# Editing a minibinder against Hfq

A tyrosine stands out from one strand of the target, the RNA chaperone Hfq from Beggiatoa, offering a binder both an aromatic ring to lean against and a hydroxyl for hydrogen bonding. A 75-residue minibinder is modelled over this tyrosine and the surrounding sheet. Every verdict on binding here, like every structure, comes from prediction and not from measurement.

Target sequence: MQLQDGLLKALCDGKVMVSIYLTNGIRLSGRINTYDRYCIVLENDTHTASQVVYKHAISTISPQHATPHATPPQHAVDDKPPHHS

Starting binder: MDRLERFIEIFEDVARENGFDMYFDYEDEDARYYRAENSKGQIIRVIFWKDMSIEDLRHFLIIFRRVLIEKNKLQ

This is the structural model for those sequences.
Amino acid sequence: MQLQDGLLKALCDGKVMVSIYLTNGIRLSGRINTYDRYCIVLENDTHTASQVVYKHAISTISPQHATPHATPPQHAVDDKPPHHS
Amino acid sequence: MDRLERFIEIFEDVARENGFDMYFDYEDEDARYYRAENSKGQIIRVIFWKDMSIEDLRHFLIIFRRVLIEKNKLQ
């Protein structure tokens, strides 16, 4: 998965809640705190938990935000541990 | 024993130098899942993919160290 720096910068600067889908099917949620050539760091809204994500393990990044209405935000990184089995 | 385990030990040492202890959460076919926690309740989750190269792990360590240092600056 190649990720464009312009996309990451926009998501990071906009403080956009995103879903990151990993190649093994795990979904992570959070806001992009920082990134470099190889990795992305997601954080929850209280900045108490971070997830270091290896870019080559990412299948898809998608913004979670929809029209602001009754739908609450999805689980943050800290509220949803990685799971599969 | 293997290359990944030796690198995880390095991550554990770097975390400890910065006031974090690393804990193994679980492992699946593709990866080992760890978290680092400090006494302030801050958590850094890290996934070590079994197919990561040494070069990938070196880059991973760089950003991990940056996150550790950043968390230490928050008071």

That tyrosine is Hfq Y54, initially surrounded by binder W49, M52, D56 and F60. The binder's third strand extends the target's sheet, pairing the backbones of I43 and R45 with Hfq T48, S50 and V52. Its second helix lies across Hfq Y38, C39 and V41 and reaches E43. Each mutant is made from, and compared with, the best design so far, called the current lead.

1. Q: How does Q42K+I63K compare with the starting design? A: It ranks higher and becomes the current lead. On the second helix, K63 keeps the isoleucine's contacts with Hfq C39 and V41 and adds a hydrogen bond to T34, as suits a nonpolar stem with a polar tip. Binder position 42 still only grazes Hfq H47 and T48, and the backbone of binder R45 loses its bond to Hfq Q51. The new bond may help, but neither edit is isolated.

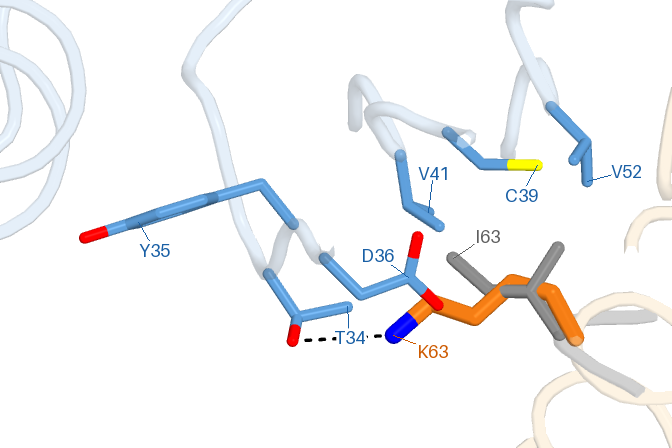
I63K is shown with the old side chain gray, the new one orange and Hfq residues, including T34, C39 and V41, blue. These views use one predicted model apiece and draw its polar contacts as dashes; the text counts only contacts that most of the models share.

2. Q: What does reversing a charge on the second helix with E70K do? A: The ranking hardly moves, and the edit is dropped. Neither glutamate nor lysine makes a lasting contact with Hfq, which probably explains the indifference.

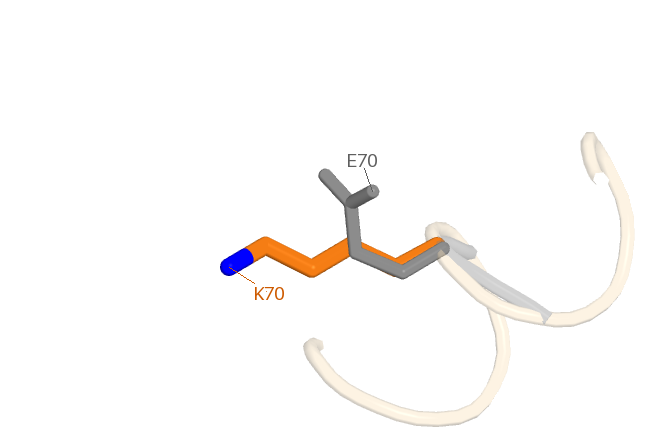
E70K is shown with no Hfq residue close enough to draw.

3. Q: How does R45N+K71A fare? A: It is predicted to destabilize the complex greatly. N45 preserves the strand pairing and adds hydrogen bonds to Hfq S50 and Q51. Near the end of the second helix, A71 gives up the lysine's salt bridge to Hfq E43 and its bonds to S50 and the H47 backbone. Binder K42 takes over the links to E43 and H47, apparently without making up the loss.

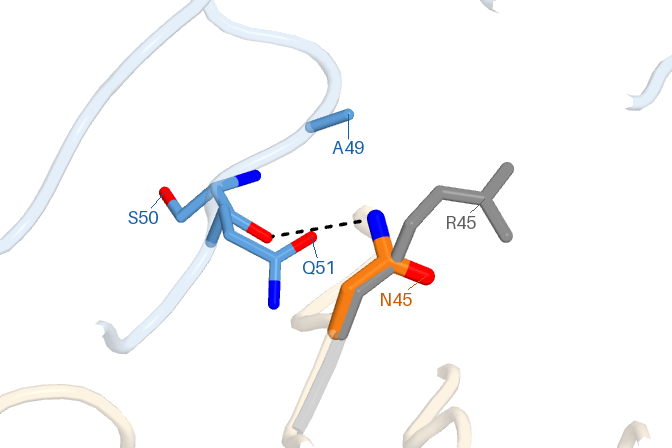
R45N is shown beside Hfq A49, S50 and Q51.

4. Q: What happens with I43V+I44Y+K71R? A: This mutant ranks far lower, and it cannot be placed reliably on Hfq. In the current lead, I43 pairs with Hfq T48 and S50, I44 lies near S50 and V52, and K71 reaches E43. A bulky tyrosine might crowd the paired strands, but without a dependable structure that is a guess.

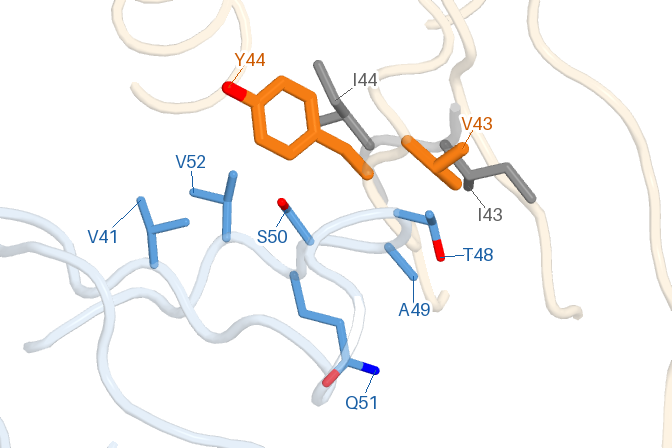
I43V+I44Y is shown with Hfq V41 and T48 through V52.

5. Q: Where does D56T+H59I rank? A: It is about level with the current lead, which stays. These helix positions lose their hydrogen bonds to Hfq Y54 and Y38, respectively, but still rest against the tyrosines. Elsewhere, binder K63 gains a salt bridge to Hfq D36, while some packing against V41 and Y54 disappears. Gains and losses may cancel.

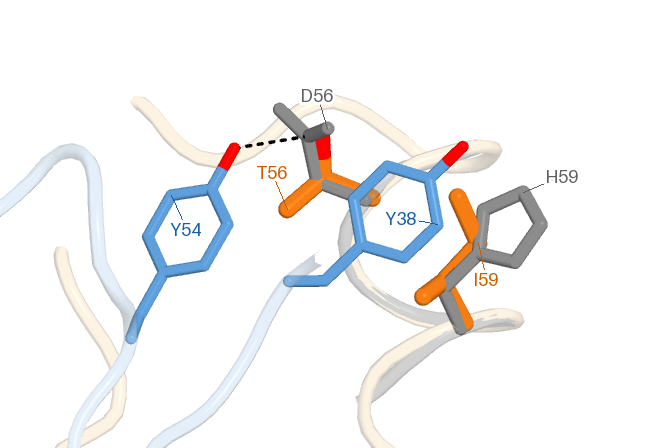
D56T+H59I is shown near Hfq Y38 and Y54, with the old binder laid onto the new pose.

6. Q: What is the effect of K71T? A: The edit is computed to be unfavorable. Threonine, short and uncharged, keeps none of the lysine's links to Hfq E43, H47 and S50, although binder K42 picks up the H47 backbone. Because this edit stands alone, it shows that K71 matters to the prediction, probably through its reach and positive charge.

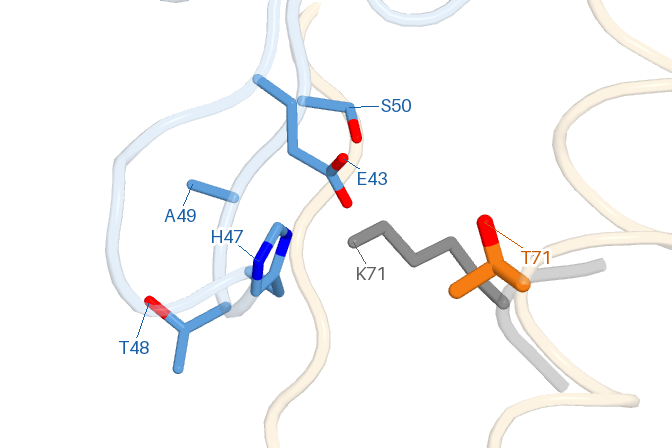
K71T is shown with Hfq E43 and H47 through S50.

7. Q: How does E29K+I44V+I62R compare? A: It is predicted to stabilize the complex, and all three edits enter the current lead. Loop position 29 and helix position 62 have no persistent partner on Hfq before or after. On the third strand, V44 only brushes Hfq S50 and V52, as isoleucine does. The contacts do not explain the gain.

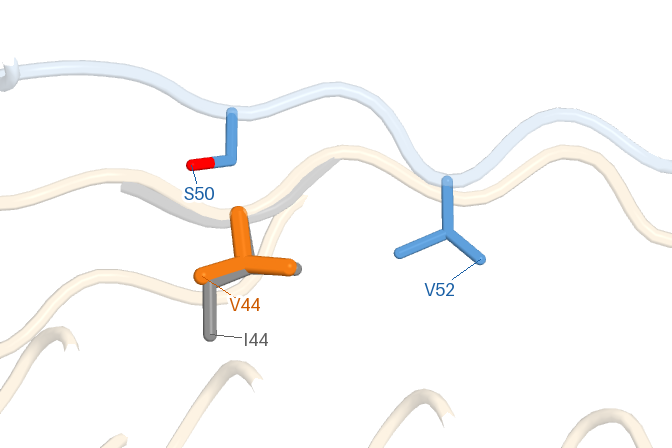
I44V is shown next to Hfq S50 and V52.

8. Q: What comes of V46I on the third strand? A: It is computed to be roughly neutral, so valine stays. Isoleucine is larger by a carbon, yet its contact with Hfq Q51 and V52 is just as marginal.

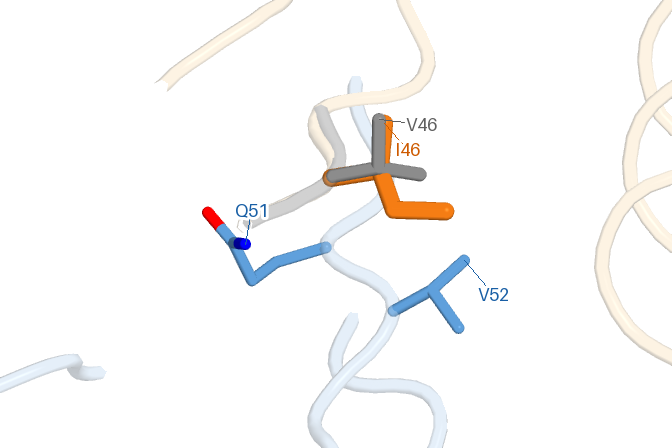
V46I is shown next to Hfq Q51 and V52.

9. Q: How does I43Y+R45M+M52R fare? A: It is computed to be highly unfavorable, with no trustworthy bound arrangement. The edits replace the strand residues that pair with Hfq T48, S50 and V52, along with the loop methionine lying against Y54. Backbone bonds can depend on how well the side chains fit around them, but no single edit can be blamed here.

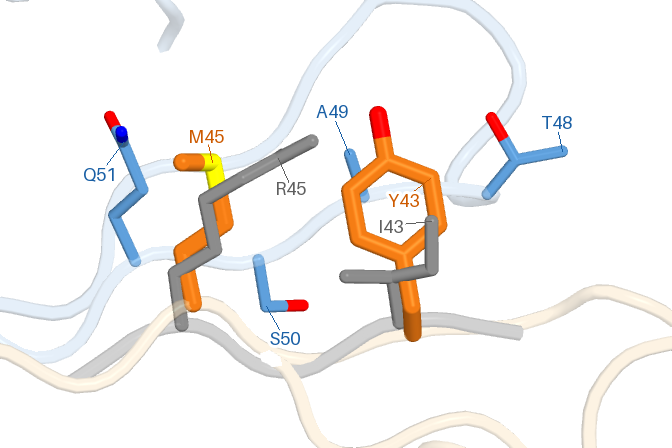
I43Y+R45M is shown along Hfq T48, A49, S50 and Q51.

10. Q: What does K42F+I43V+K63Q do? A: It ranks lower than the current lead. F42 sits more fully against Hfq H47 and T48, and V43 keeps the strand pairing and the contact with A49. Q63 still covers Hfq C39 and V41, but its hydrogen bond moves from T34 to D36. Little is visibly lost, so the cause remains unclear.

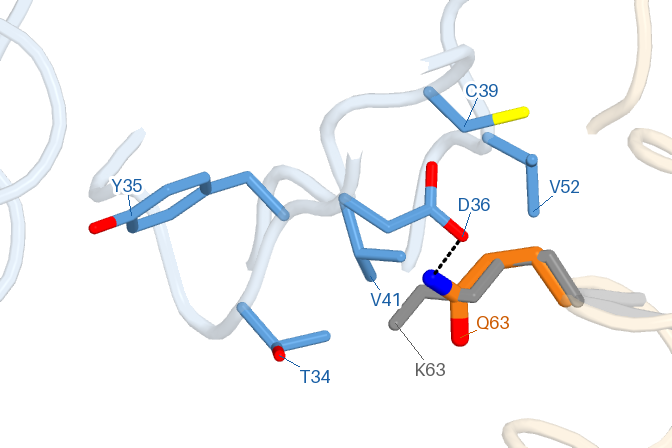
K63Q is shown among Hfq T34, D36, C39 and V41.

11. Q: Where does F60L, on the second helix, rank? A: It ranks higher and is carried forward in the current lead. Phenylalanine presses against Hfq C39, V52 and Y54, whereas leucine only skims them. The ring may be too bulky for this spot, with a compact, branched side chain letting the helix settle more comfortably. More contact need not mean a better predicted fit.

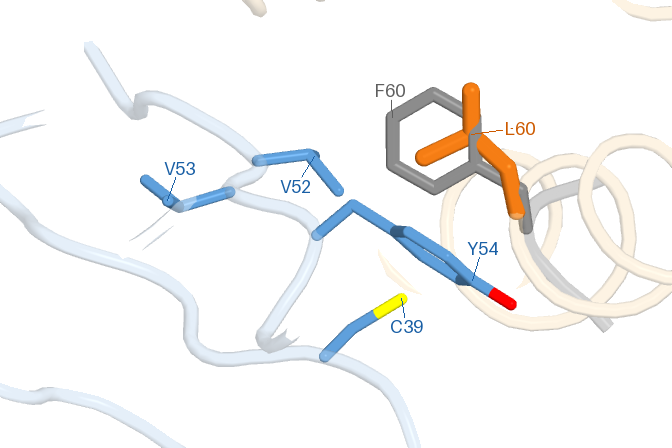
F60L is shown facing Hfq C39, V52, V53 and Y54.

12. Q: What is the effect of K63A? A: Predicted stability is about unchanged, and lysine stays. Alanine still touches Hfq C39 but loses V41 and the hydrogen bond to T34, while binder R66 gains a salt bridge to Hfq D36. Either that bridge compensates, or the T34 bond matters less than the first mutant suggests.

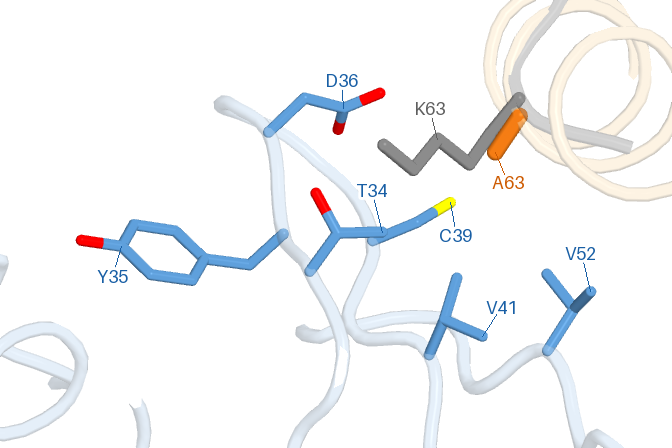
K63A is shown among Hfq T34, D36, C39 and V41.

13. Q: What happens with V46A+I47V+L60M? A: Together they are predicted to destabilize the complex. The shortened strand residues remain at the fringe of Hfq Q51 and V52, and position 47 loses a faint contact with L22. M60 leans on Hfq C39 more than leucine does. Renewed crowding there, or poorer support within the binder, could be responsible.

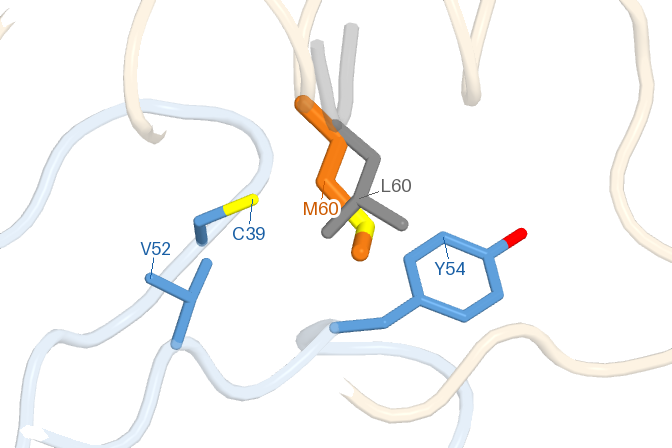
L60M is shown facing Hfq C39, V52 and Y54.

14. Q: How does D56Y+K71I compare? A: It ranks far lower, and its placement on Hfq is uncertain. The edits remove the aspartate that bonds to Hfq Y54 and the lysine that pairs with E43. Losing the lysine probably contributes, given K71T, and a large ring at position 56 may add a clash that threonine avoids.

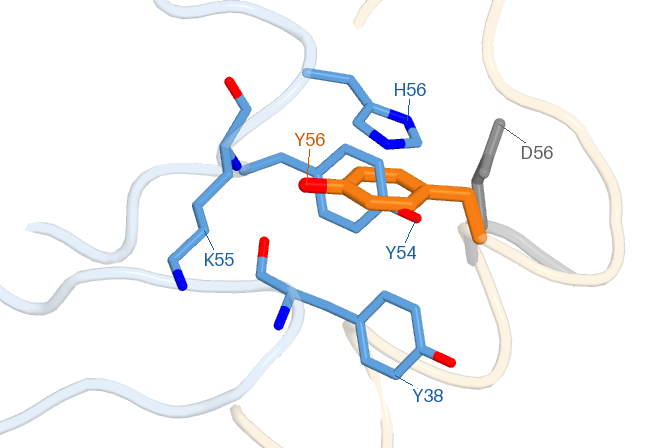
D56Y is shown laid onto the earlier design's pose, near Hfq Y38, Y54, K55 and H56.

15. Q: What comes of V67T on the second helix? A: It ranks about the same and is not kept. Threonine resembles valine in shape, and its contact shifts from Hfq V41 to V52. Binder K63 also reaches Hfq V52, and binder K71 meets A49. The position seems to tolerate a hydroxyl on a small side chain.

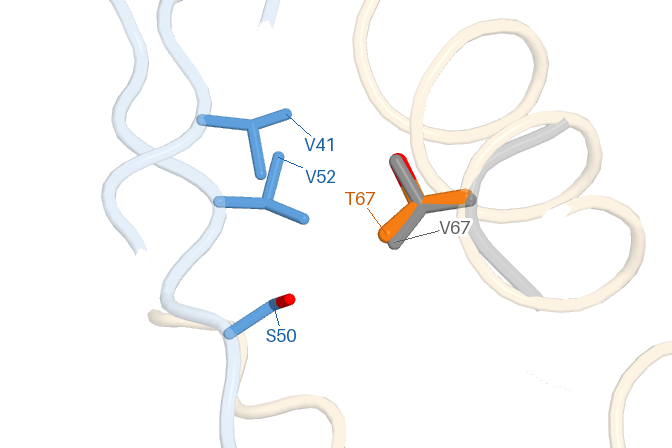
V67T is shown with Hfq V41, S50 and V52.

16. Q: What does D28E do on the first strand? A: Its computed effect is neutral, leaving the current lead in place. Aspartate only approaches Hfq N24 and I26, while the longer glutamate forms a hydrogen bond to N24. Such a bond may be worth little where water can serve the same partners.

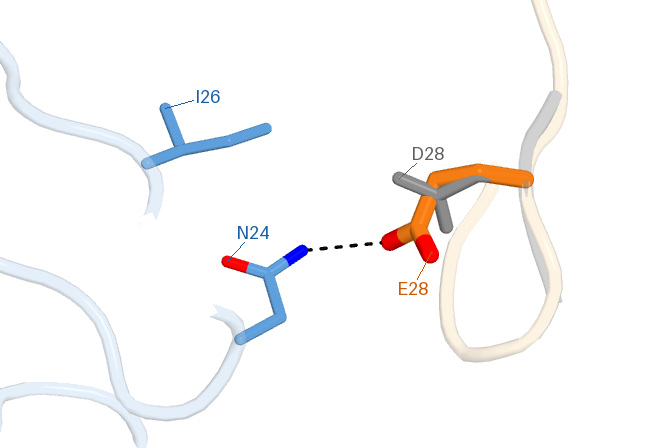
D28E is shown beside Hfq N24 and I26.

17. Q: How does K42Y fare on the third strand? A: It ranks roughly level, so lysine remains. Tyrosine turns a glancing contact into packing along Hfq H47 through S50, with hydrogen bonds to E43 and S50. Binder K71, however, loses its bonds to H47 and S50 while keeping its salt bridge. The two binder positions appear to compete for one polar patch.

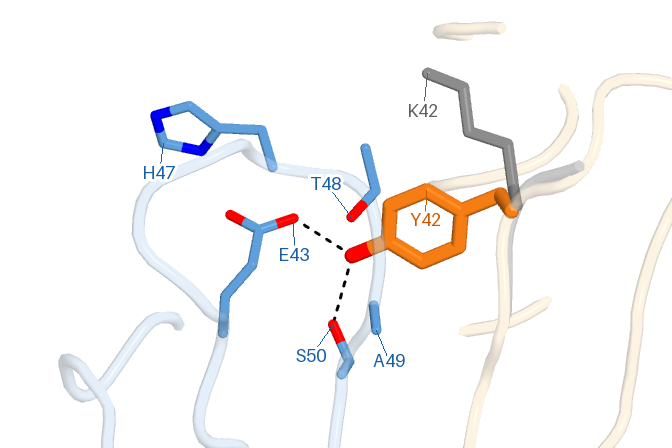
K42Y is shown with Hfq E43 and H47 through S50.

18. Q: What happens with Y33W+L60R+L74I? A: The set is predicted to destabilize the complex severely, and no reliable docked structure emerges. In the current lead, Y33 on the second strand bonds to Hfq N24 and lies against I26, while loop residue L74 just reaches H47. Arginine at position 60 would bring bulk and charge near Hfq C39, V52 and Y54, a plausible but unproven cause.

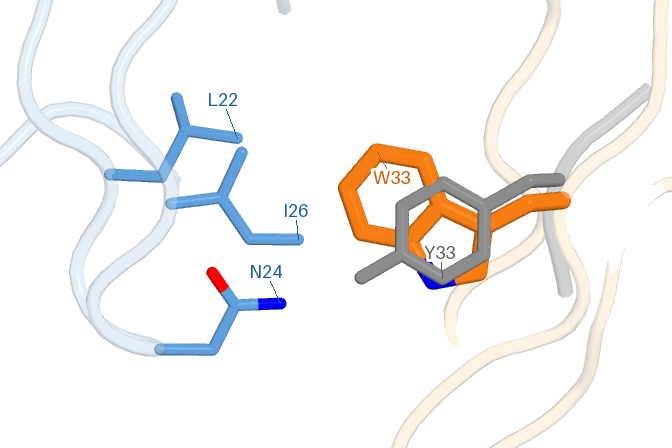
Y33W is shown near Hfq L22, N24 and I26.

19. Q: Where does D28I+R45Q+K71H rank? A: It ranks far lower. I28 settles against Hfq I26, while binder Y33 loses its hold on N24 and I26. Q45 keeps the strand pairing and bonds to Hfq Q51. H71 retains the bond to Hfq S50 but loses E43 and H47. The losses at binder positions 33 and 71 may both contribute.

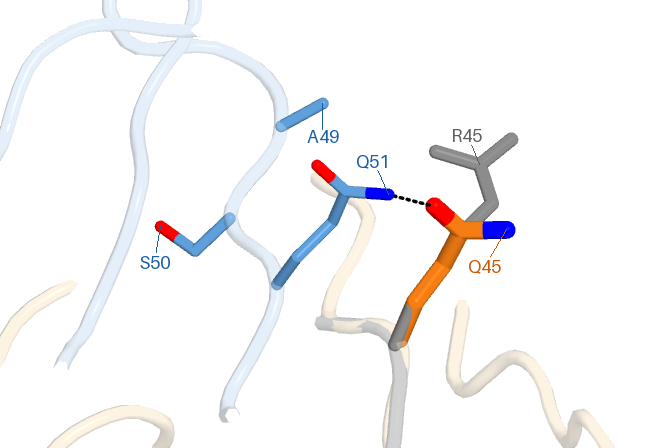
R45Q is shown beside Hfq A49, S50 and Q51.

The best design overall is mutant 11, carrying E29K+Q42K+I44V+F60L+I62R+I63K. It ranks far higher than the start, and its interface is predicted with confidence.

Final binder: MDRLERFIEIFEDVARENGFDMYFDYEDKDARYYRAENSKGKIVRVIFWKDMSIEDLRHLLRKFRRVLIEKNKLQ

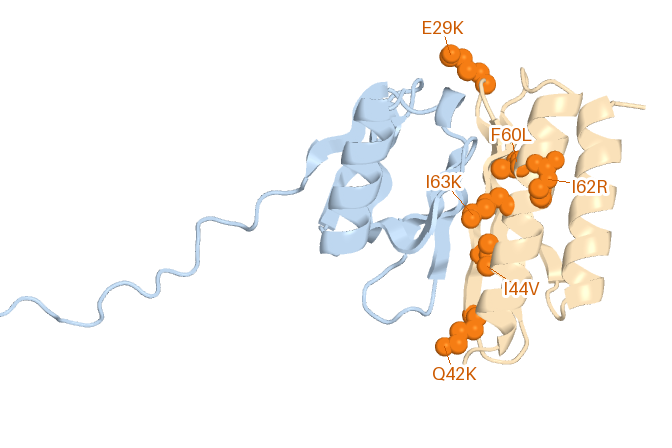
The final complex is shown with Hfq pale blue, the binder pale orange and the side chains that differ from the start as orange spheres.

The predictions favor a binder that pairs its backbone at positions 43 and 45 with Hfq T48, S50 and V52, and places a lysine at position 71 to reach Hfq E43, H47 and S50. Every mutant replacing that lysine ranks lower, though only K71T tests it alone. At binder position 60, facing Hfq C39, V52 and Y54, leucine is favored over phenylalanine.

Binder Y33 and W49 provide aromatic cover around Hfq N24, and binder M52 lies against Y54, although none is tested in isolation. Helix positions 56, 59, 63 and 67 seem more forgiving, accepting some substitutes that stay in contact with the sheet. The predictions argue against giving up K71 and, less certainly, against combining edits that put large rings into the paired strand or a charge at position 60. Extra hydrogen bonds from positions 28 and 42 bring no clear predicted gain.